# Fitting a minibinder to a DUF1737 domain-containing protein

This site on a DUF1737 domain-containing protein poses a mixed chemical problem. An acidic loop carries a leucine, a helix mixes carboxylates with phenylalanines, and the strands offer both charged and nonpolar side chains. A binder has to cover the oily groups while leaving the charged ones access to water or a polar partner.

Target sequence: MKNYYHLLSFDDDLANESANNLLKDGWELVHVGTKLTRILDNGQAYYNTEYVLGGTKEQYEKYIADSEKADKDLFSQFQLSDDD

Starting minibinder, 89 residues: PSLLIRLRQLAPKNSEAFLSMMKEFLAAMNAIEAQGLSEGERDRLMTATGREKLDEYLRENGIPLSEANRDQVVQDAIAFWYERRRRAQ

A model of the two together, with the target as the first chain:
Amino acid sequence: MKNYYHLLSFDDDLANESANNLLKDGWELVHVGTKLTRILDNGQAYYNTEYVLGGTKEQYEKYIADSEKADKDLFSQFQLSDDD
Amino acid sequence: PSLLIRLRQLAPKNSEAFLSMMKEFLAAMNAIEAQGLSEGERDRLMTATGREKLDEYLRENGIPLSEANRDQVVQDAIAFWYERRRRAQ
């Protein structure tokens, strides 16, 4: 099946690092652009870089699994008190 | 995944520093909860105290985050604290 990409978009302050991590995992960089993300109280425009990455189903499933593992590990690390 | 989790995942060389910040954060939330404040006062104090802990970590580790993203991380971490307490009941 040709349509196997899952697209992830990052446009916040962690976007460059998030995109780099996915590129290391073999995701394809589909789009990089300047995106208007905020208009400040003084009317000044604020722009961020948007990264859009395409991955296979397997790559996306790994990304989700890694995210779930990180969440689970965080809970485990802070369950070291008397609560088992 | 929450912004808190993304921050954790993106700073592996700082993982001990992140965990130390989280430990101090959670201890501060427990201390605030023990004060017996109204829900509104507790939420305001937790937000302000949590932001102070996050800002220190970000500054010490050279991690730039906007004010809006910092606010979101604090809310994610407070939600984590509530979920942890819910599971402990």

All structures and binding effects here are model predictions, and experiments might disagree. Each variant is built on the best design so far, called the working design, and compared with it.

## The acidic loop and its neighbors

Think of A68W with N69D as a predicted upgrade to binding. On binder helix 4, A68 has no lasting partner, whereas tryptophan lies against target R38, L40 and Y46. Binder D69 hydrogen-bonds to the backbone of target D13, although this brings like charges together. The broad indole plausibly supplies the gain, but this variant cannot separate the replacements. Both enter the working design.

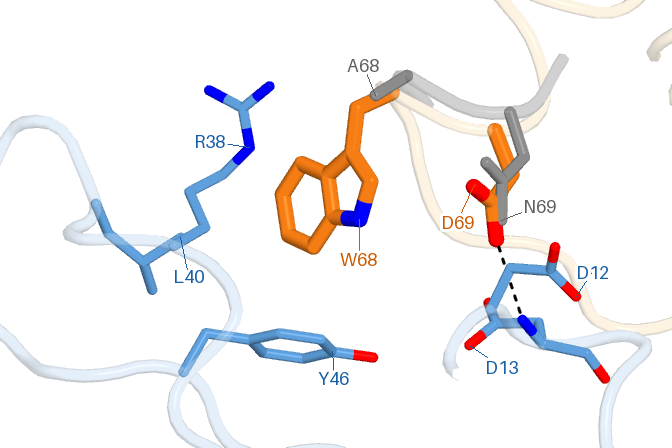
A68W and N69D near target D13, R38, L40 and Y46, with old side chains gray, new ones orange and target residues blue. Throughout, dashed lines are the polar contacts of just the one model drawn; the text follows the consensus of the predictions, so the two can differ.

In the R6L variant, predicted recognition of the target is about equal to that of the working design. On binder helix 1, arginine touches target F10, forms a salt bridge with D12 and hydrogen-bonds to S18. Leucine trades these for nonpolar contact with target L14, which may compensate. The binder keeps R6.

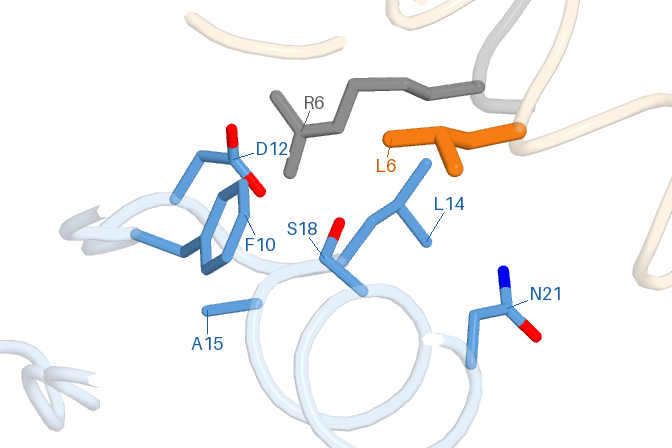
R6L near target F10, D12, L14 and S18.

With L65Y and F80Y, modelled binding drops sharply. Binder loop residue L65 normally meets target D13 and L14, while F80 on helix 4 nestles among target L74, F75 and F78. The variant cannot be placed reliably on the target, so no new contacts explain the loss. Neither replacement is kept.

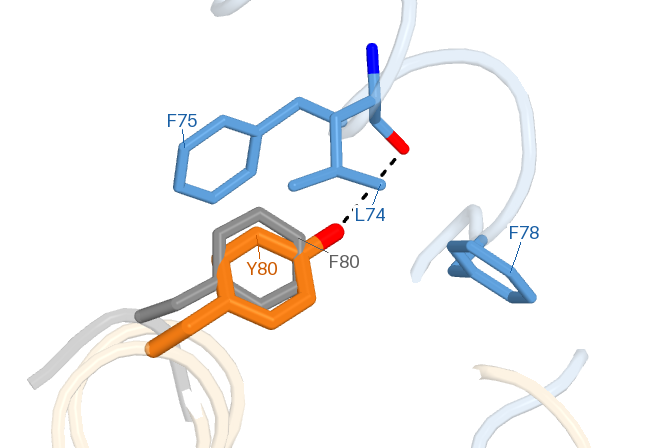
F80Y near target L74, F75 and F78.

## The target's helices, loop and strands

Applied to the working design, P1M is predicted to favor binding. The binder's terminal proline touches target Y63 and S67, while methionine retains only S67, and some packing elsewhere disappears. These contacts do not explain the gain. M1 is carried forward.

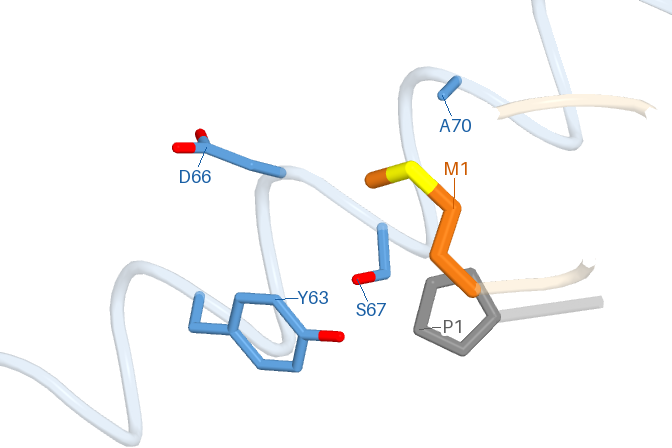
P1M near target Y63, D66, S67 and A70.

Next to the working design, the F18L and S66F variant is expected to bind far worse. F18, on binder helix 2, has no persistent target contact, but loop residue S66 hydrogen-bonds to target D13 through both backbone and side chain. No dependable complex emerges. Losing the serine hydroxyl may matter, as may altered packing inside the binder. Both replacements are dropped.

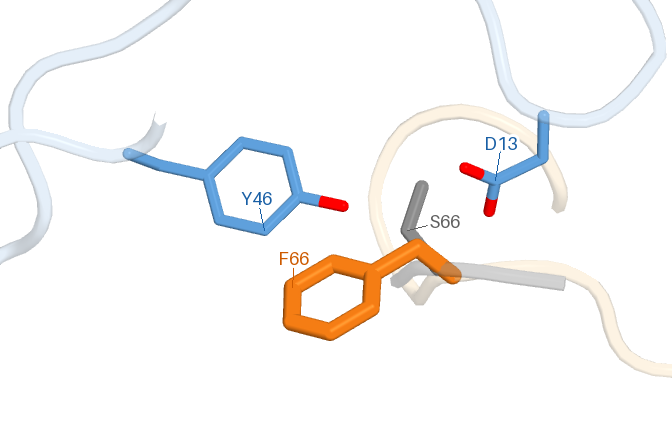
S66F near target D13 and Y46.

For D69K with R84V, the computed verdict is a severely impaired binder. Both original helix 4 residues hydrogen-bond to the target backbone, D69 at D13 and R84 at F78. Lysine might seem suited to an acidic loop, but the variant's placement is too uncertain to show what either new side chain does. The working design stands.

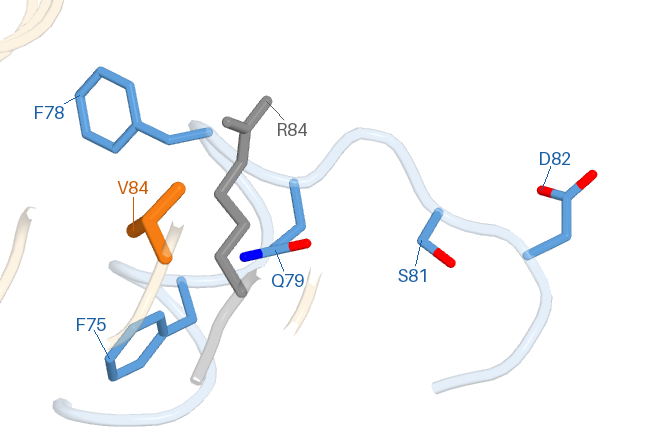
R84V near target F75, F78 and Q79.

Think of R8Y, A11S and L65M together as a predicted downgrade. On binder helix 1, tyrosine exchanges arginine's hydrogen bond to target Q77 for one to D73 and leans on L74. In the binder's loops, position 11 still lacks a steady partner and position 65 still meets target L14. The contacts offer no clear cause, and the set is discarded.

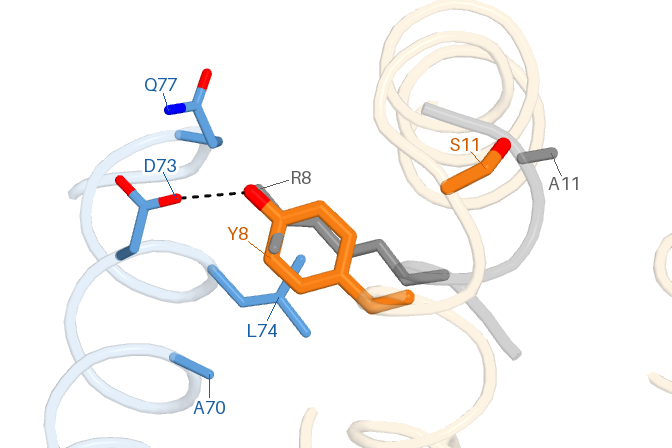
R8Y and A11S with target A70, D73, L74 and Q77.

In the W68D variant, modelled recognition is far poorer than in the working design. Aspartate forms a salt bridge with target R38 but gives up L40 and Y46. Because this replacement comes alone, it suggests that broad coverage of the strands is worth more than a charge pair, which must compete with water. The binder keeps W68.

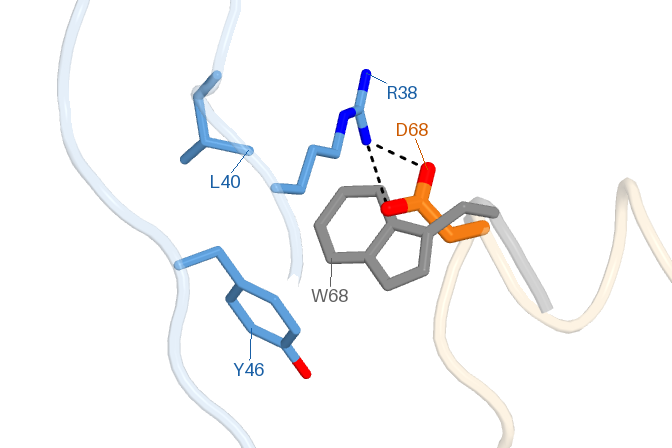
W68D near target R38, L40 and Y46.

With R6N, L19I and S66K, predicted binding drops. The shorter binder N6 still reaches target S18 but loses F10, D12 and L14. On helix 2, I19 preserves contact with target Q77 and F78. Binder K66 gains a salt bridge to target D13 and a hydrogen bond to N48, yet these additions do not rescue the set, which is left behind.

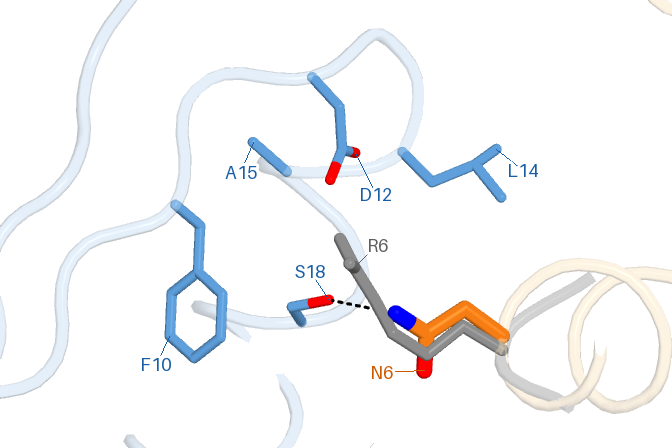
R6N near target F10, D12, L14 and S18.

## Around target L74 and F78

Applied to the working design, R8H with L26F disfavors binding in the model. Histidine loses arginine's hydrogen bond to target Q77 and only grazes L74. On binder helix 2, F26 meets target F78 as leucine does, but binder L19 loses that ring and I5 loses target A70 and D71. The helices may sit less snugly. Neither replacement is retained.

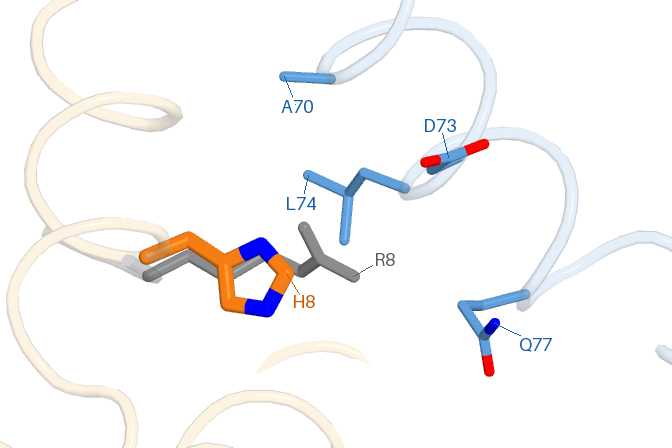
R8H near target D73, L74 and Q77.

Next to the working design, the R8W, K13E and R84G variant is predicted to bind better. Tryptophan gives up the bond to target Q77 and spreads over D73 and L74. Binder loop position 13 has no steady contact before or after. Glycine loses arginine's bond to the target F78 backbone and merely brushes F75. The new indole packing is a plausible source of the gain, though it is not isolated here. All three replacements join the working design.

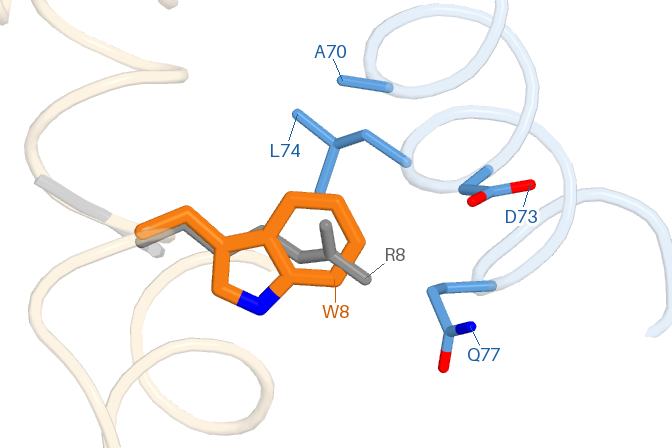
R8W near target D73, L74 and Q77.

For L3F, L10M and F80Y, the computed verdict is a greatly impaired binder. On helix 1, F3 adds target D12 to its L14 contact, and M10 keeps target L14 and E17. Binder Y80 retains its nonpolar neighbors and adds hydrogen bonds to the backbone of target L74 and F75. These richer contacts do not explain the loss, although burying a hydroxyl could cost more than its bonds repay. The set is rejected.

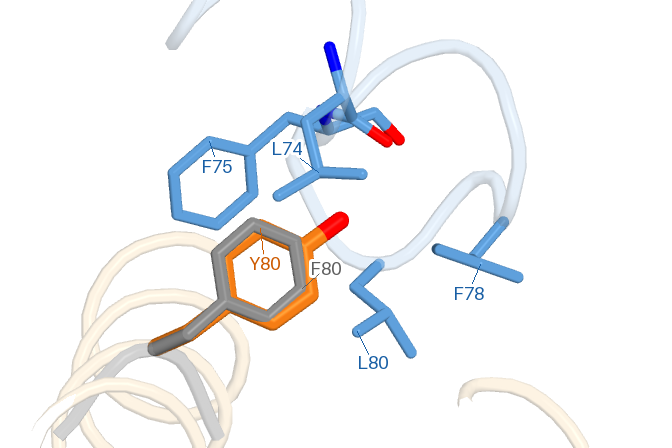
F80Y near target L74, F75, F78 and L80.

Think of L19F with K23R as roughly neutral for predicted binding. On binder helix 2, position 19 still meets target Q77 and F78, and position 23 still meets F78. Each replacement preserves its nonpolar or cationic character, which may explain the tolerance. The working design is unchanged.

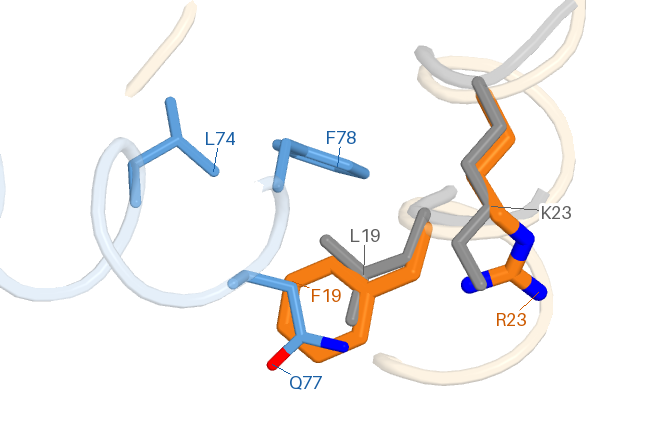
L19F and K23R near target L74, Q77 and F78.

In the W8A variant, predicted recognition is poorer than in the working design. Alanine's methyl group no longer reaches target D73 and L74, and no other contact changes. This supports a contribution from the indole itself, so the binder keeps W8.

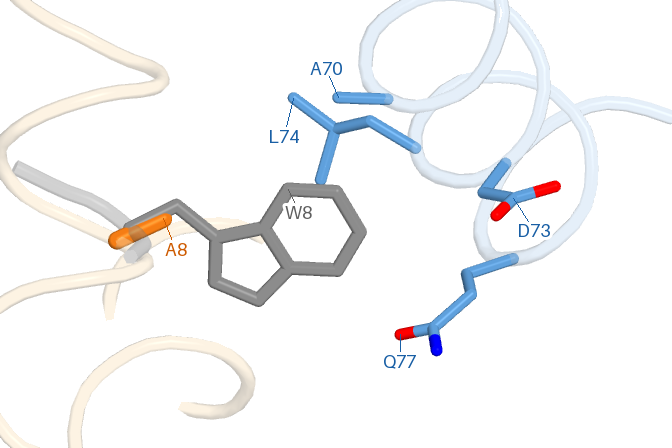
W8A near target D73, L74 and Q77.

## Binder helix 1 and the surface around target L14

With M1F, I5A and R6Y, modelled binding falls steeply. In the working design, M1 contacts target Y63 and S67, I5 covers target A70 and L74, and R6 engages target F10, D12 and S18. The variant has no trustworthy bound arrangement, so the cause stays unresolved. None of the replacements is adopted.

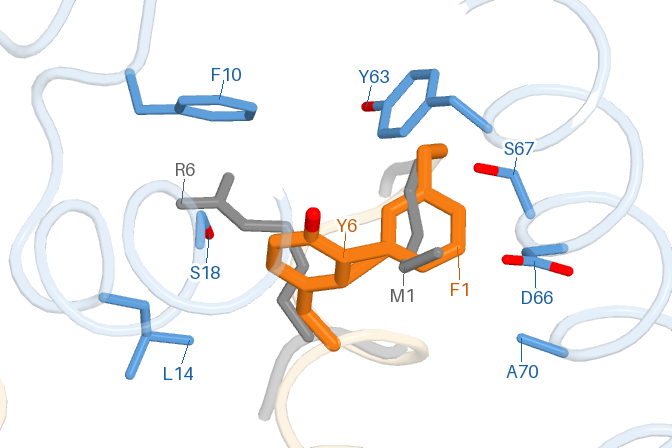
R6Y and M1F with target F10, L14, S18, Y63 and S67.

Applied to the working design, L7Y, L26F and S66D are predicted to strongly disfavor binding. The original residues meet target L14, F78 and D13, respectively. Larger rings could crowd the interface and aspartate could repel target D13, but the modelled complex is too uncertain to check either idea. The set is dropped.

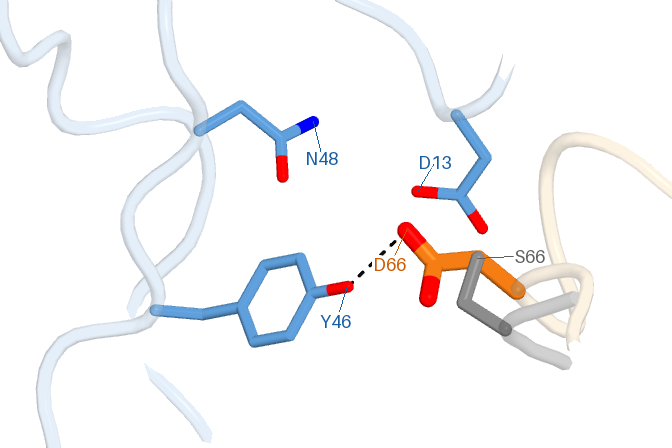
S66D near target D13, Y46 and N48.

Next to the working design, the L3Y, F18I and L65V variant is expected to bind much worse. Binder Y3 keeps target L14 and adds D12, while I18 loses a faint touch on target L74. The shorter V65 leaves target L14 and only skims D13, and binder L10 also loses L14. Uncovering that leucine may contribute to the loss. These replacements are not kept.

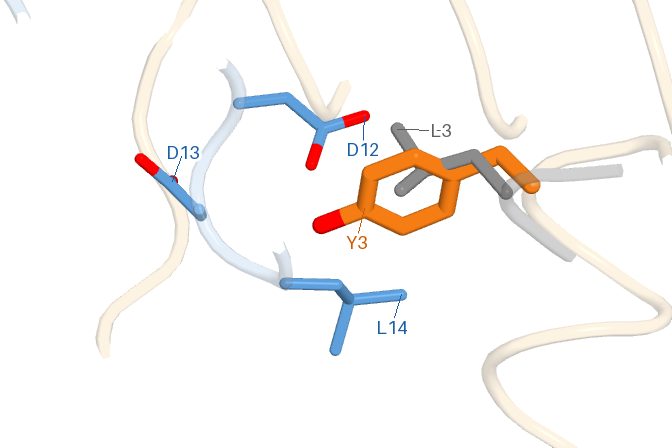
L3Y near target D12, D13 and L14.

## The whole interface

The best design carries P1M, R8W, K13E, A68W, N69D and R84G. It is predicted to bind far better than the starting design, and its interface is modelled with confidence.

Final sequence: MSLLIRLWQLAPENSEAFLSMMKEFLAAMNAIEAQGLSEGERDRLMTATGREKLDEYLRENGIPLSEWDRDQVVQDAIAFWYEGRRRAQ

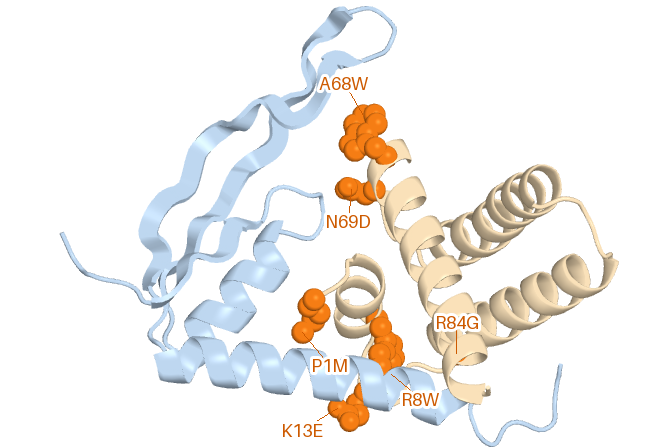
The final complex, with the target pale blue, the binder pale orange and side chains that differ from the start as orange spheres.

The predictions favor broad nonpolar coverage of this target. The clearest evidence supports tryptophan at binder position 68, over target R38, L40 and Y46, and at position 8, over target D73 and L74. Binder leucines 3, 7, 10 and 65 surround target L14, while binder L19, M22, L26 and F80 gather around target F78. At the acidic loop, the favored design uses compact polar residues, S66 and D69, to hydrogen-bond with target D13. Methionine is preferred to proline at binder position 1. Position 6 accepts arginine or leucine, and L19F with K23R is tolerated.

The predictions argue against aspartate at binder position 68 and alanine at position 8. They also advise caution with F80Y, L26F, aromatic residues at position 3 and replacements of binder L65 or S66, although these appear only alongside other changes. An added salt bridge or hydrogen bond does not by itself ensure better predicted binding, particularly when it costs nonpolar packing.